A tyrosine on a helix near the end of the target's chain sits among isoleucine and methionine side chains, with arginines, lysines and glutamates around them. The target is a bacterial pirin family protein, and the binder is a 63-residue minibinder that lays two helices across this patch. Every structure and binding outcome here comes from computer prediction, and none has been measured.

Target sequence: MKSRGILKVVFAEVQDMGEIVAKQPLPSSQVDYLDPFILLHHAENEISEDFNLKHSGVAPHPHRGFAPVTFVFEGGVYHQDSRGNKGTVFTGGVQWMHAGMGIIHSERPAESGRQEIIQMWINSPAKNKMDQPTYFPLTAENTPQVLSDDQKVKLSVVSGDLLGKKGPVPTLTDINSAMIWADKGGSVFIPFSVKHNAFLYVLSGKVKIAGQQVDSQNMIVFDNNGDGIQLEILENTKALFMSGEPIDETIIAKGPFVVSKEIEIMEAYRDYRMGKMGILIEE

Starting binder: RRLFEELMDAMFDALFELYDKEMDELYKDPGATEEDKEEVEEIFYRLFEALFEFYDRYFRFLR

The two are predicted to dock like this:
């Protein structure tokens, strides 16, 4: 087994988008996209004990053409959408949507205190961009976990197949994802397909990969020269690992839409305004 | 702010209505080519992009 090297280490610059303030390594000046991965937002918030669900978090908004995914590293998130789904996930949980033809959803904090999440956008193949939307909530209790041989690196396997554990989230293309919780001194080799593009985002802590030390708030983009990655933990670490088979299709991402031709952005906006993505009346 | 929203809604509606009309004319024209269709799509997308960037700046609709 051959360990991949590092193609780039991308520092996640802070982006202030009004309702959302997030650390964003993807897209960035260093990386346009990492097919099939479009966007990574790392957000840390303190939710007031007197919070109002309707005034906290992200108000109803549309998506089309991709999978918006929320990984909850601390706290809780409450989802409502225009297809009648409601769901709450807490620390260690994931909300996995396939937006398809279009869906309107909101994401509100489910509890007060510290909240730490990763929002990922994962592209859908063009043939699936007009599918009916789906929503898959995954709790920590229902997420398979695997430990490294030294018992110091824990992977919560959300999708795909990692270290002999199969993640329960159905995906449109071959996608591995795991939330990582690791103790200083841990080490693990994570094997995955040679066809995959892959990254590791370090939320907190410090790791060593391919002889290079990488601090928190950095996304490590791996090269394609190997069967996996050798991960060494230098400080107690939280990280997100993902790998996926490239779709190799045109990517046009504008606002909440990811499409294959520019005109489709206008068509998505029109369809949204006409009510074709449904209507969400929050409870 | 309310008057601005109403104006923007009307402008988007007019843009989409005109786009649909132009594409329907191309569909009915047996001499129309794929290049003709792409040209109309390009023009309307650029108009939409300009209009949307202005709208988004105020309301952050797509953020």
């Amino acid at each position: 087994m051959k360990s991949r090297g590092i193609l780039k280490v991308v520092f996640a610059e802070v982006q202030d988008m009004g309702e959302i303030v997030a650390k964003q390594p993807l897209p960035s000046s260093q990386v346009d996209y990492l097919d099939p991965f479009i966007l990574l937002h790392h957000a840390e918030n303190e939710i007031s004990e007197d919070f109002n669900l309707k005034h906290s978090g992200v108000a109803p908004h549309p998506h089309r053409g991709f999978a918006p995914v929320t990984f909850v590293f601390e706290g809780g998130v409450y989802h409502q959408d225009s297809r009648g789904n409601k769901g709450t996930v807490f620390t260690g949980g994931v909300q996995w949507m396939h937006a398809g033809m279009g869906i309107i959803h909101s994401e509100r904090p489910a509890e007060s205190g510290r909240q730490e999440i990763i929002q990922m956008w994962i592209n859908s193949p063009a043939k699936n961009k007009m599918d009916q939307p789906t929503y898959f909530p995954l709790t920590a209790e229902n997420t398979p976990q695997v430990l490294s041989d030294d018992q110091k690196v824990k992977l919560s396997v959300v999708s795909g197949d990692l270290l002999g554990k199969k993640g329960p989230v159905p995906t449109l293309t071959d996608i591995n994802s795991a939330m990582i919780w690791a103790d200083k001194g841990g080490s693990v080799f994570i094997p995955f397909s040679v066809k995959h593009n892959a990254f590791l985002y370090v939320l907190s802590g410090k790791v060593k990969i391919a002889g290079q030390q990488v601090d928190s708030q950095n996304m490590i983009v791996f090269d394609n020269n190997g069967d996996g990655i050798q991960l060494e933990i230098l400080e107690n670490t939280k990280a997100l690992f993902m790998s996926g088979e490239p779709i190799d299709e045109t990517i046009i991402a504008k606002g909440p839409f990811v499409v294959s031709k520019e005109i489709e952005i206008m068509e998505a906006y029109r369809d949204y305004r006409m009510g074709k993505m449904g209507i969400l009346i929050e409870e | 702010r309310r008057l601005f929203e109403e104006l923007m809604d009307a402008m988007f509606d007019a843009l989409f209505e005109l786009y649909d009309k132009e594409m329907d004319e191309l569909y009915k024209d047996p001499g129309a080519t794929e290049e003709d269709k792409e040209e109309v799509e390009e023009i309307f997308y650029r108009l939409f992009e300009a209009l949307f960037e202005f709208y988004d700046r105020y309301f952050r609709f797509l953020r």

That tyrosine is Y269. The binder's first helix brings F12, F16 and Y19 to the target's I263, M266 and Y269, while its aspartates pair with target R270 and R273. The second helix adds Y45, F48 and F52, and a short tail reaches the target's G255, P256 and F257. Each variant is built on the running best and compared with it. Every change is in the binder, and residues numbered above 250 are always the target's.

The first variant is D13E, in the first helix, where the aspartate forms a salt bridge with R273. The change is expected to leave affinity for the target intact. The longer glutamate finds no steady partner, so this bridge may be dispensable, perhaps because binder D9 also pairs with R273. D13 stays.

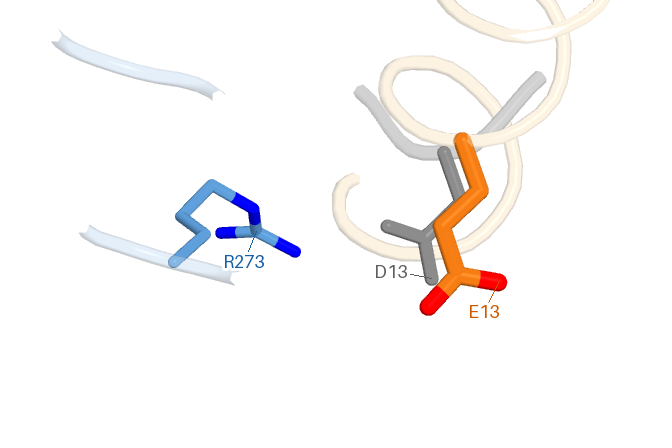
D13E beside target R273, with the old side chain in gray, the new one in orange and target residues in blue. Here and below, any dashes link polar atoms that lie close in one sampled model; only those that persist from model to model count as bonds in the text.

E41V replaces a second-helix glutamate that pairs with K261 and rests against I263. In its presence, predicted binding appears unaffected. Valine keeps the I263 contact and gives up the bridge. Elsewhere, binder F52 and E53 reach K254 and Y55 meets Y269, while F16 leaves Y269 and Y19 leaves I263. These gains and losses may cancel, and the starting design remains the running best.

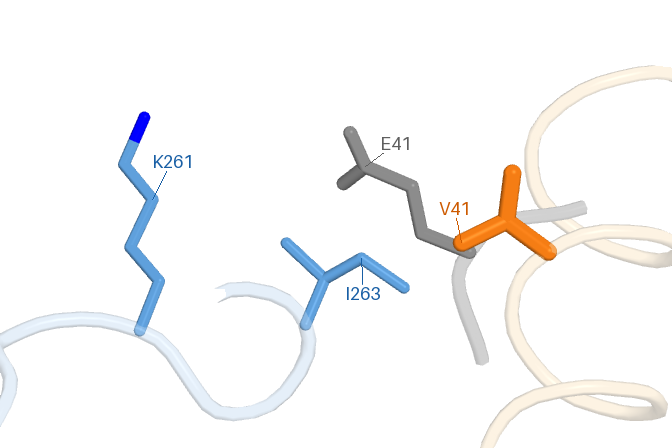
E41V with target K261 and I263.

F61K alters the tail, where phenylalanine lies against Y269 and Y272. In the model, it renders the binder less sticky toward the target. No reliable binding arrangement emerges, so the lysine's contacts are unknown. A flexible, charged side chain is probably a poor substitute for a ring among tyrosines, and F61 is kept.

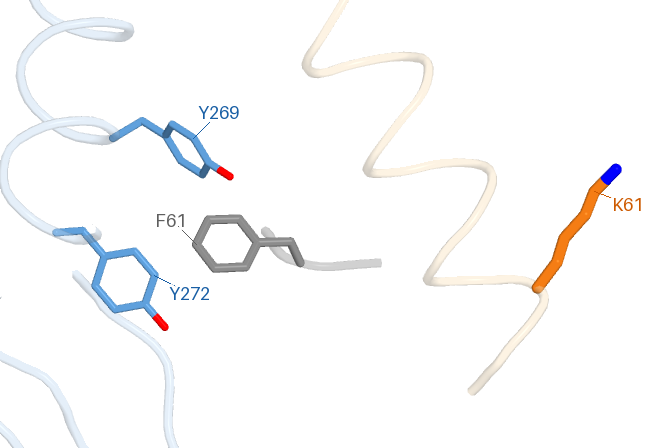
F61K laid onto the earlier design's pose, with target Y269 and Y272.

E53D shortens a second-helix glutamate that has no steady contact with the target. Modeling suggests that the binder gains affinity. The aspartate forms a salt bridge with K254, and neighboring F52 settles against the same lysine, although F16 loses touch with Y269. The shorter side chain plausibly holds its charge where K254 can use it. E53D joins the running best.

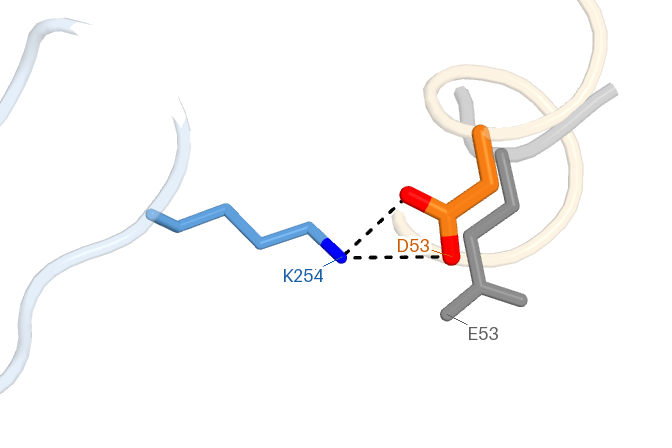
E53D with target K254.

The next variant pairs F44W with F48L in the second helix. F44 only grazes M266, whereas F48 sits against I265, M266 and Y269. Checked in silico, the pair looks like a large downgrade, and the model cannot place the binder with confidence. Leucine may underfill the center of the patch, or tryptophan may crowd its edge. The two effects cannot be separated, and neither change is kept.

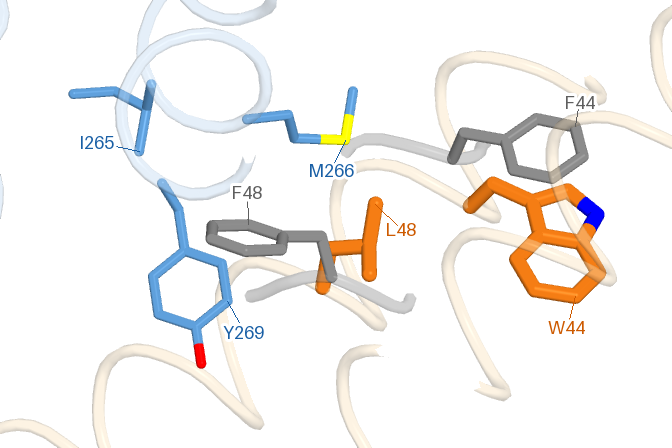
F48L and F44W with target I265, M266 and Y269.

L15V and F52W come together. L15, in the first helix, has no steady target contact, and F52 touches K254 and Y269. This variant may well bind more tightly than the running best, according to the prediction. Tryptophan keeps those partners and extends over G255, P256 and F257, while V15 just brushes M266 and binder E49 loses its bridge to K254. A broad ring suits the exposed backbone and proline of this target loop, which makes W52 the likelier contributor, though it is not tested alone. Both changes carry forward.

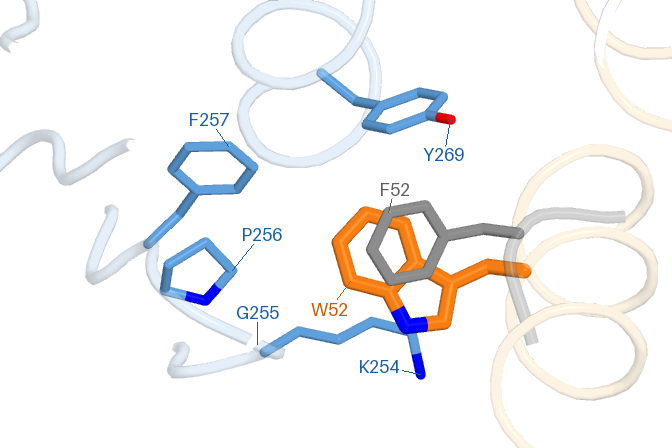
F52W with target K254, G255, P256, F257 and Y269.

V15I, F44Y and E49I alter residues at the margins: V15 and F44 lightly touch M266, and E49 lightly touches K254. Together they are expected to lower affinity. I15 and Y44 remain marginal, I49 leans on K254, and I265 trades its contact with binder Y45 for one with W52. These small shifts do not clearly explain the loss, and the variant is set aside.

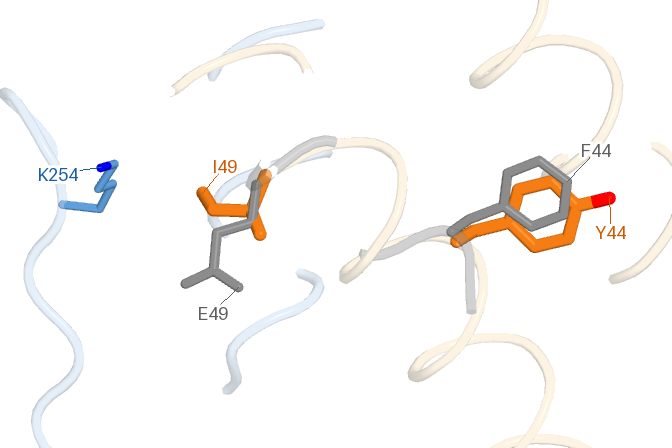
E49I and F44Y with target K254.

D13S and D20E change the first-helix aspartates that bridge to R273 and R270, respectively. With both present, predicted binding appears greatly diminished, and no trustworthy pose is found. Since D13E gave up its bridge at no evident cost, suspicion falls on D20, whose pairing may depend on side-chain length. Removing the charge at 13 could also matter, however. Both aspartates stay.

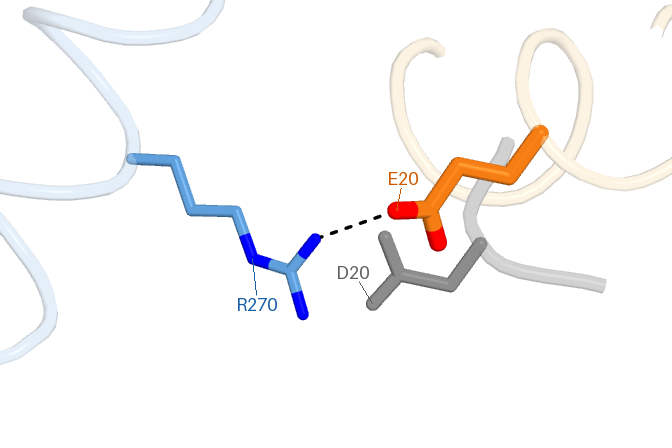
D20E with target R270.

Another variant combines F48W, F61K and R63F. F48 occupies the middle of the hydrophobic patch, F61 has no steady contact in the current running best, and the terminal R63 grazes target M17. The combination renders the modeled binder far less sticky, leaving its position uncertain. F61K was already unfavorable alone, and tryptophan may be too bulky at 48, but the blame cannot be apportioned. None of these changes is adopted.

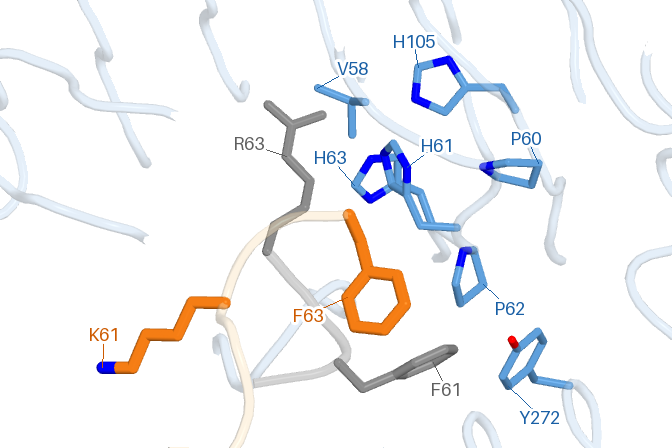
R63F and F61K with target residues including P60, H61, P62, H63 and Y272.

E49N puts a neutral amide in place of the glutamate that skims K254. Modeling suggests that the binder loses affinity. Asparagine hydrogen-bonds to K254 and lies against it, but binder R46, a turn away, loses its salt bridge to E262. The new bond may not repay that loss, a reminder to look beyond the changed residue. E49 is retained.

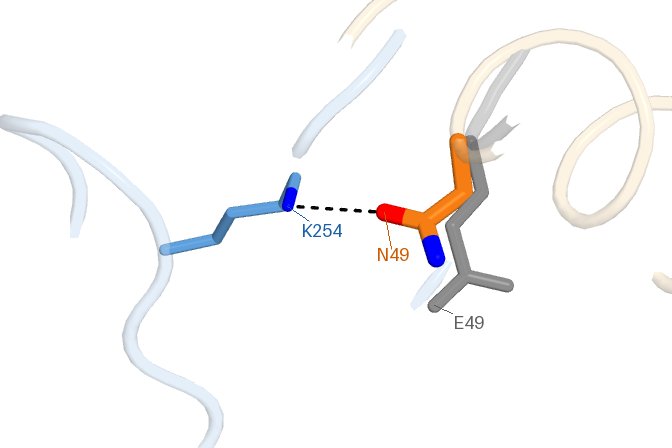
E49N with target K254.

R63V changes the binder's last residue, which makes only glancing contact with target M17. In silico, it looks like an upgrade. Valine lightly touches target H61, and binder D9 loses a backbone hydrogen bond to R273. These contacts do not account for the gain, though a small, uncharged residue may be easier to accommodate beside the target's histidines. R63V enters the running best.

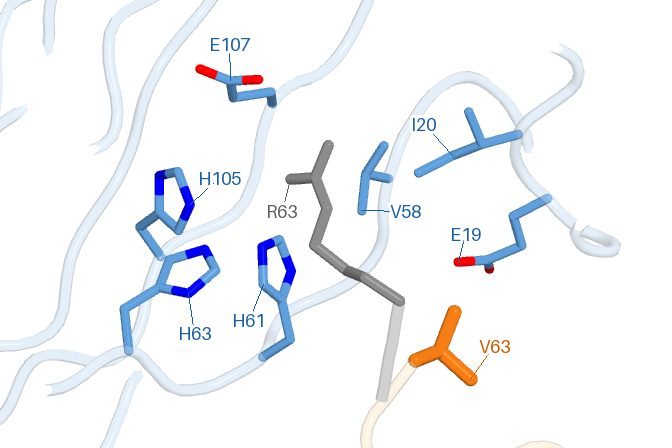
R63V with target residues including E19, I20, V58, H61, H63 and H105.

E41D is combined with E49I. E41 pairs with K261 and touches I263, while E49 sits at the fringe of K254. The prediction is that this variant may well bind as tightly as the running best. D41 keeps only the I263 contact, and I49 rests on K254, presumably along its hydrocarbon stem. Neither glutamate seems essential, unless the changes offset each other. The running best is unchanged.

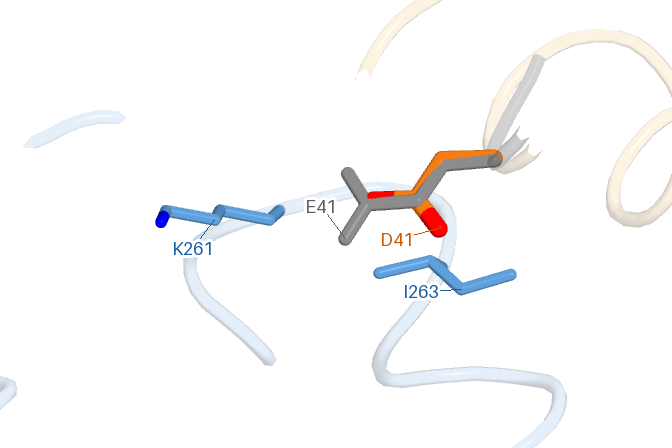
E41D with target K261 and I263.

R46E and R60I replace the second-helix arginine that bridges to E262 and a tail arginine that lies on target M17. The pair is expected to lower affinity. E46 has no steady partner, and I60 only brushes target M17 and G18. An unfavorable approach between binder E42 and E262 also disappears. Reversing the charge opposite E262 is a plausible cause of the loss, as is the looser tail contact, and both arginines stay.

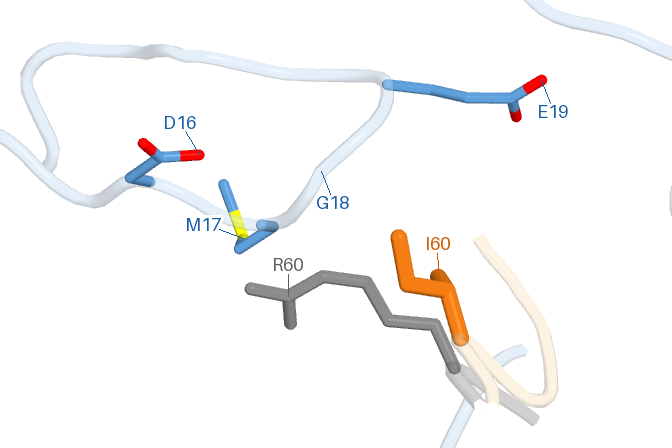
R60I with target D16, M17, G18 and E19.

E41D returns with Y55M, changing the glutamate beside K261 and I263 and a second-helix tyrosine with no steady target contact. Computed binding appears unaffected. D41 again holds I263 without the bridge, M55 grazes Y269, and F16 slips off that tyrosine. So light a new contact probably adds little, and the variant is not carried forward.

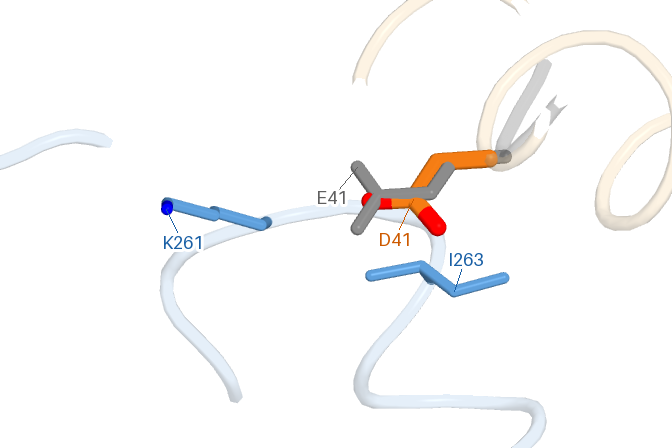
E41D, from the variant containing Y55M, with target K261 and I263.

E41D is also tried with E6R and Y27A. E41 still contacts K261 and I263, while E6 and Y27, in the first helix, have no steady target partners. These changes render the binder stickier in the model. R6 and A27 make no steady contact either, and D41 keeps only I263, so the contacts leave the gain unexplained. E41D appeared in neutral variants before, which hints at an effect of the others on the binder's own charge or shape. All three carry forward.

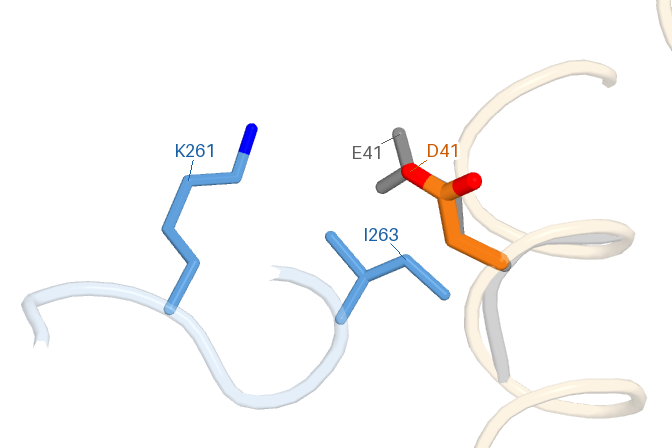
E41D, from the variant containing E6R and Y27A, with target K261 and I263.

This is the best design overall, carrying E6R, L15V, Y27A, E41D, F52W, E53D and R63V. It is predicted to bind far better than the starting design, and its interface is modeled with confidence.

Final binder: RRLFERLMDAMFDAVFELYDKEMDELAKDPGATEEDKEEVDEIFYRLFEALWDFYDRYFRFLV

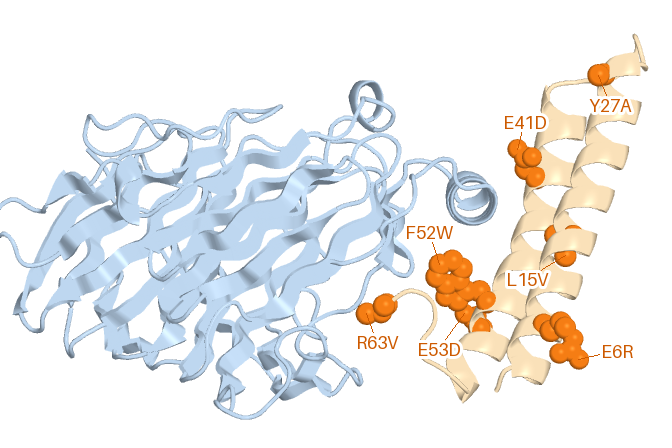
The whole final complex, with the target in pale blue, the binder in pale orange and side chains that differ from the start as orange spheres.

For this target, the predictions favor an aromatic center with matched charges around it. Binder F12, F16, Y19, Y45 and F48 cover the target's I263, I265, M266 and Y269. Tryptophan at 52 spreads over the stretch from K254 to F257, and the tail's F61 and L62 add hydrophobic contact around Y269. At the rim, the favored design has aspartates at 9 and 13 facing R273, at 20 facing R270 and at 53 facing K254, with arginine at 46 facing E262. It also keeps R60 against target M17 and ends in a small valine. Position 41 accepts several side chains that touch I263 and appears not to need the K261 bridge.

The predictions argue against lysine at 61 and asparagine at 49. They also counsel caution in resizing F48, altering D13 and D20 together, or replacing R46 and R60, although that evidence comes only from combined changes.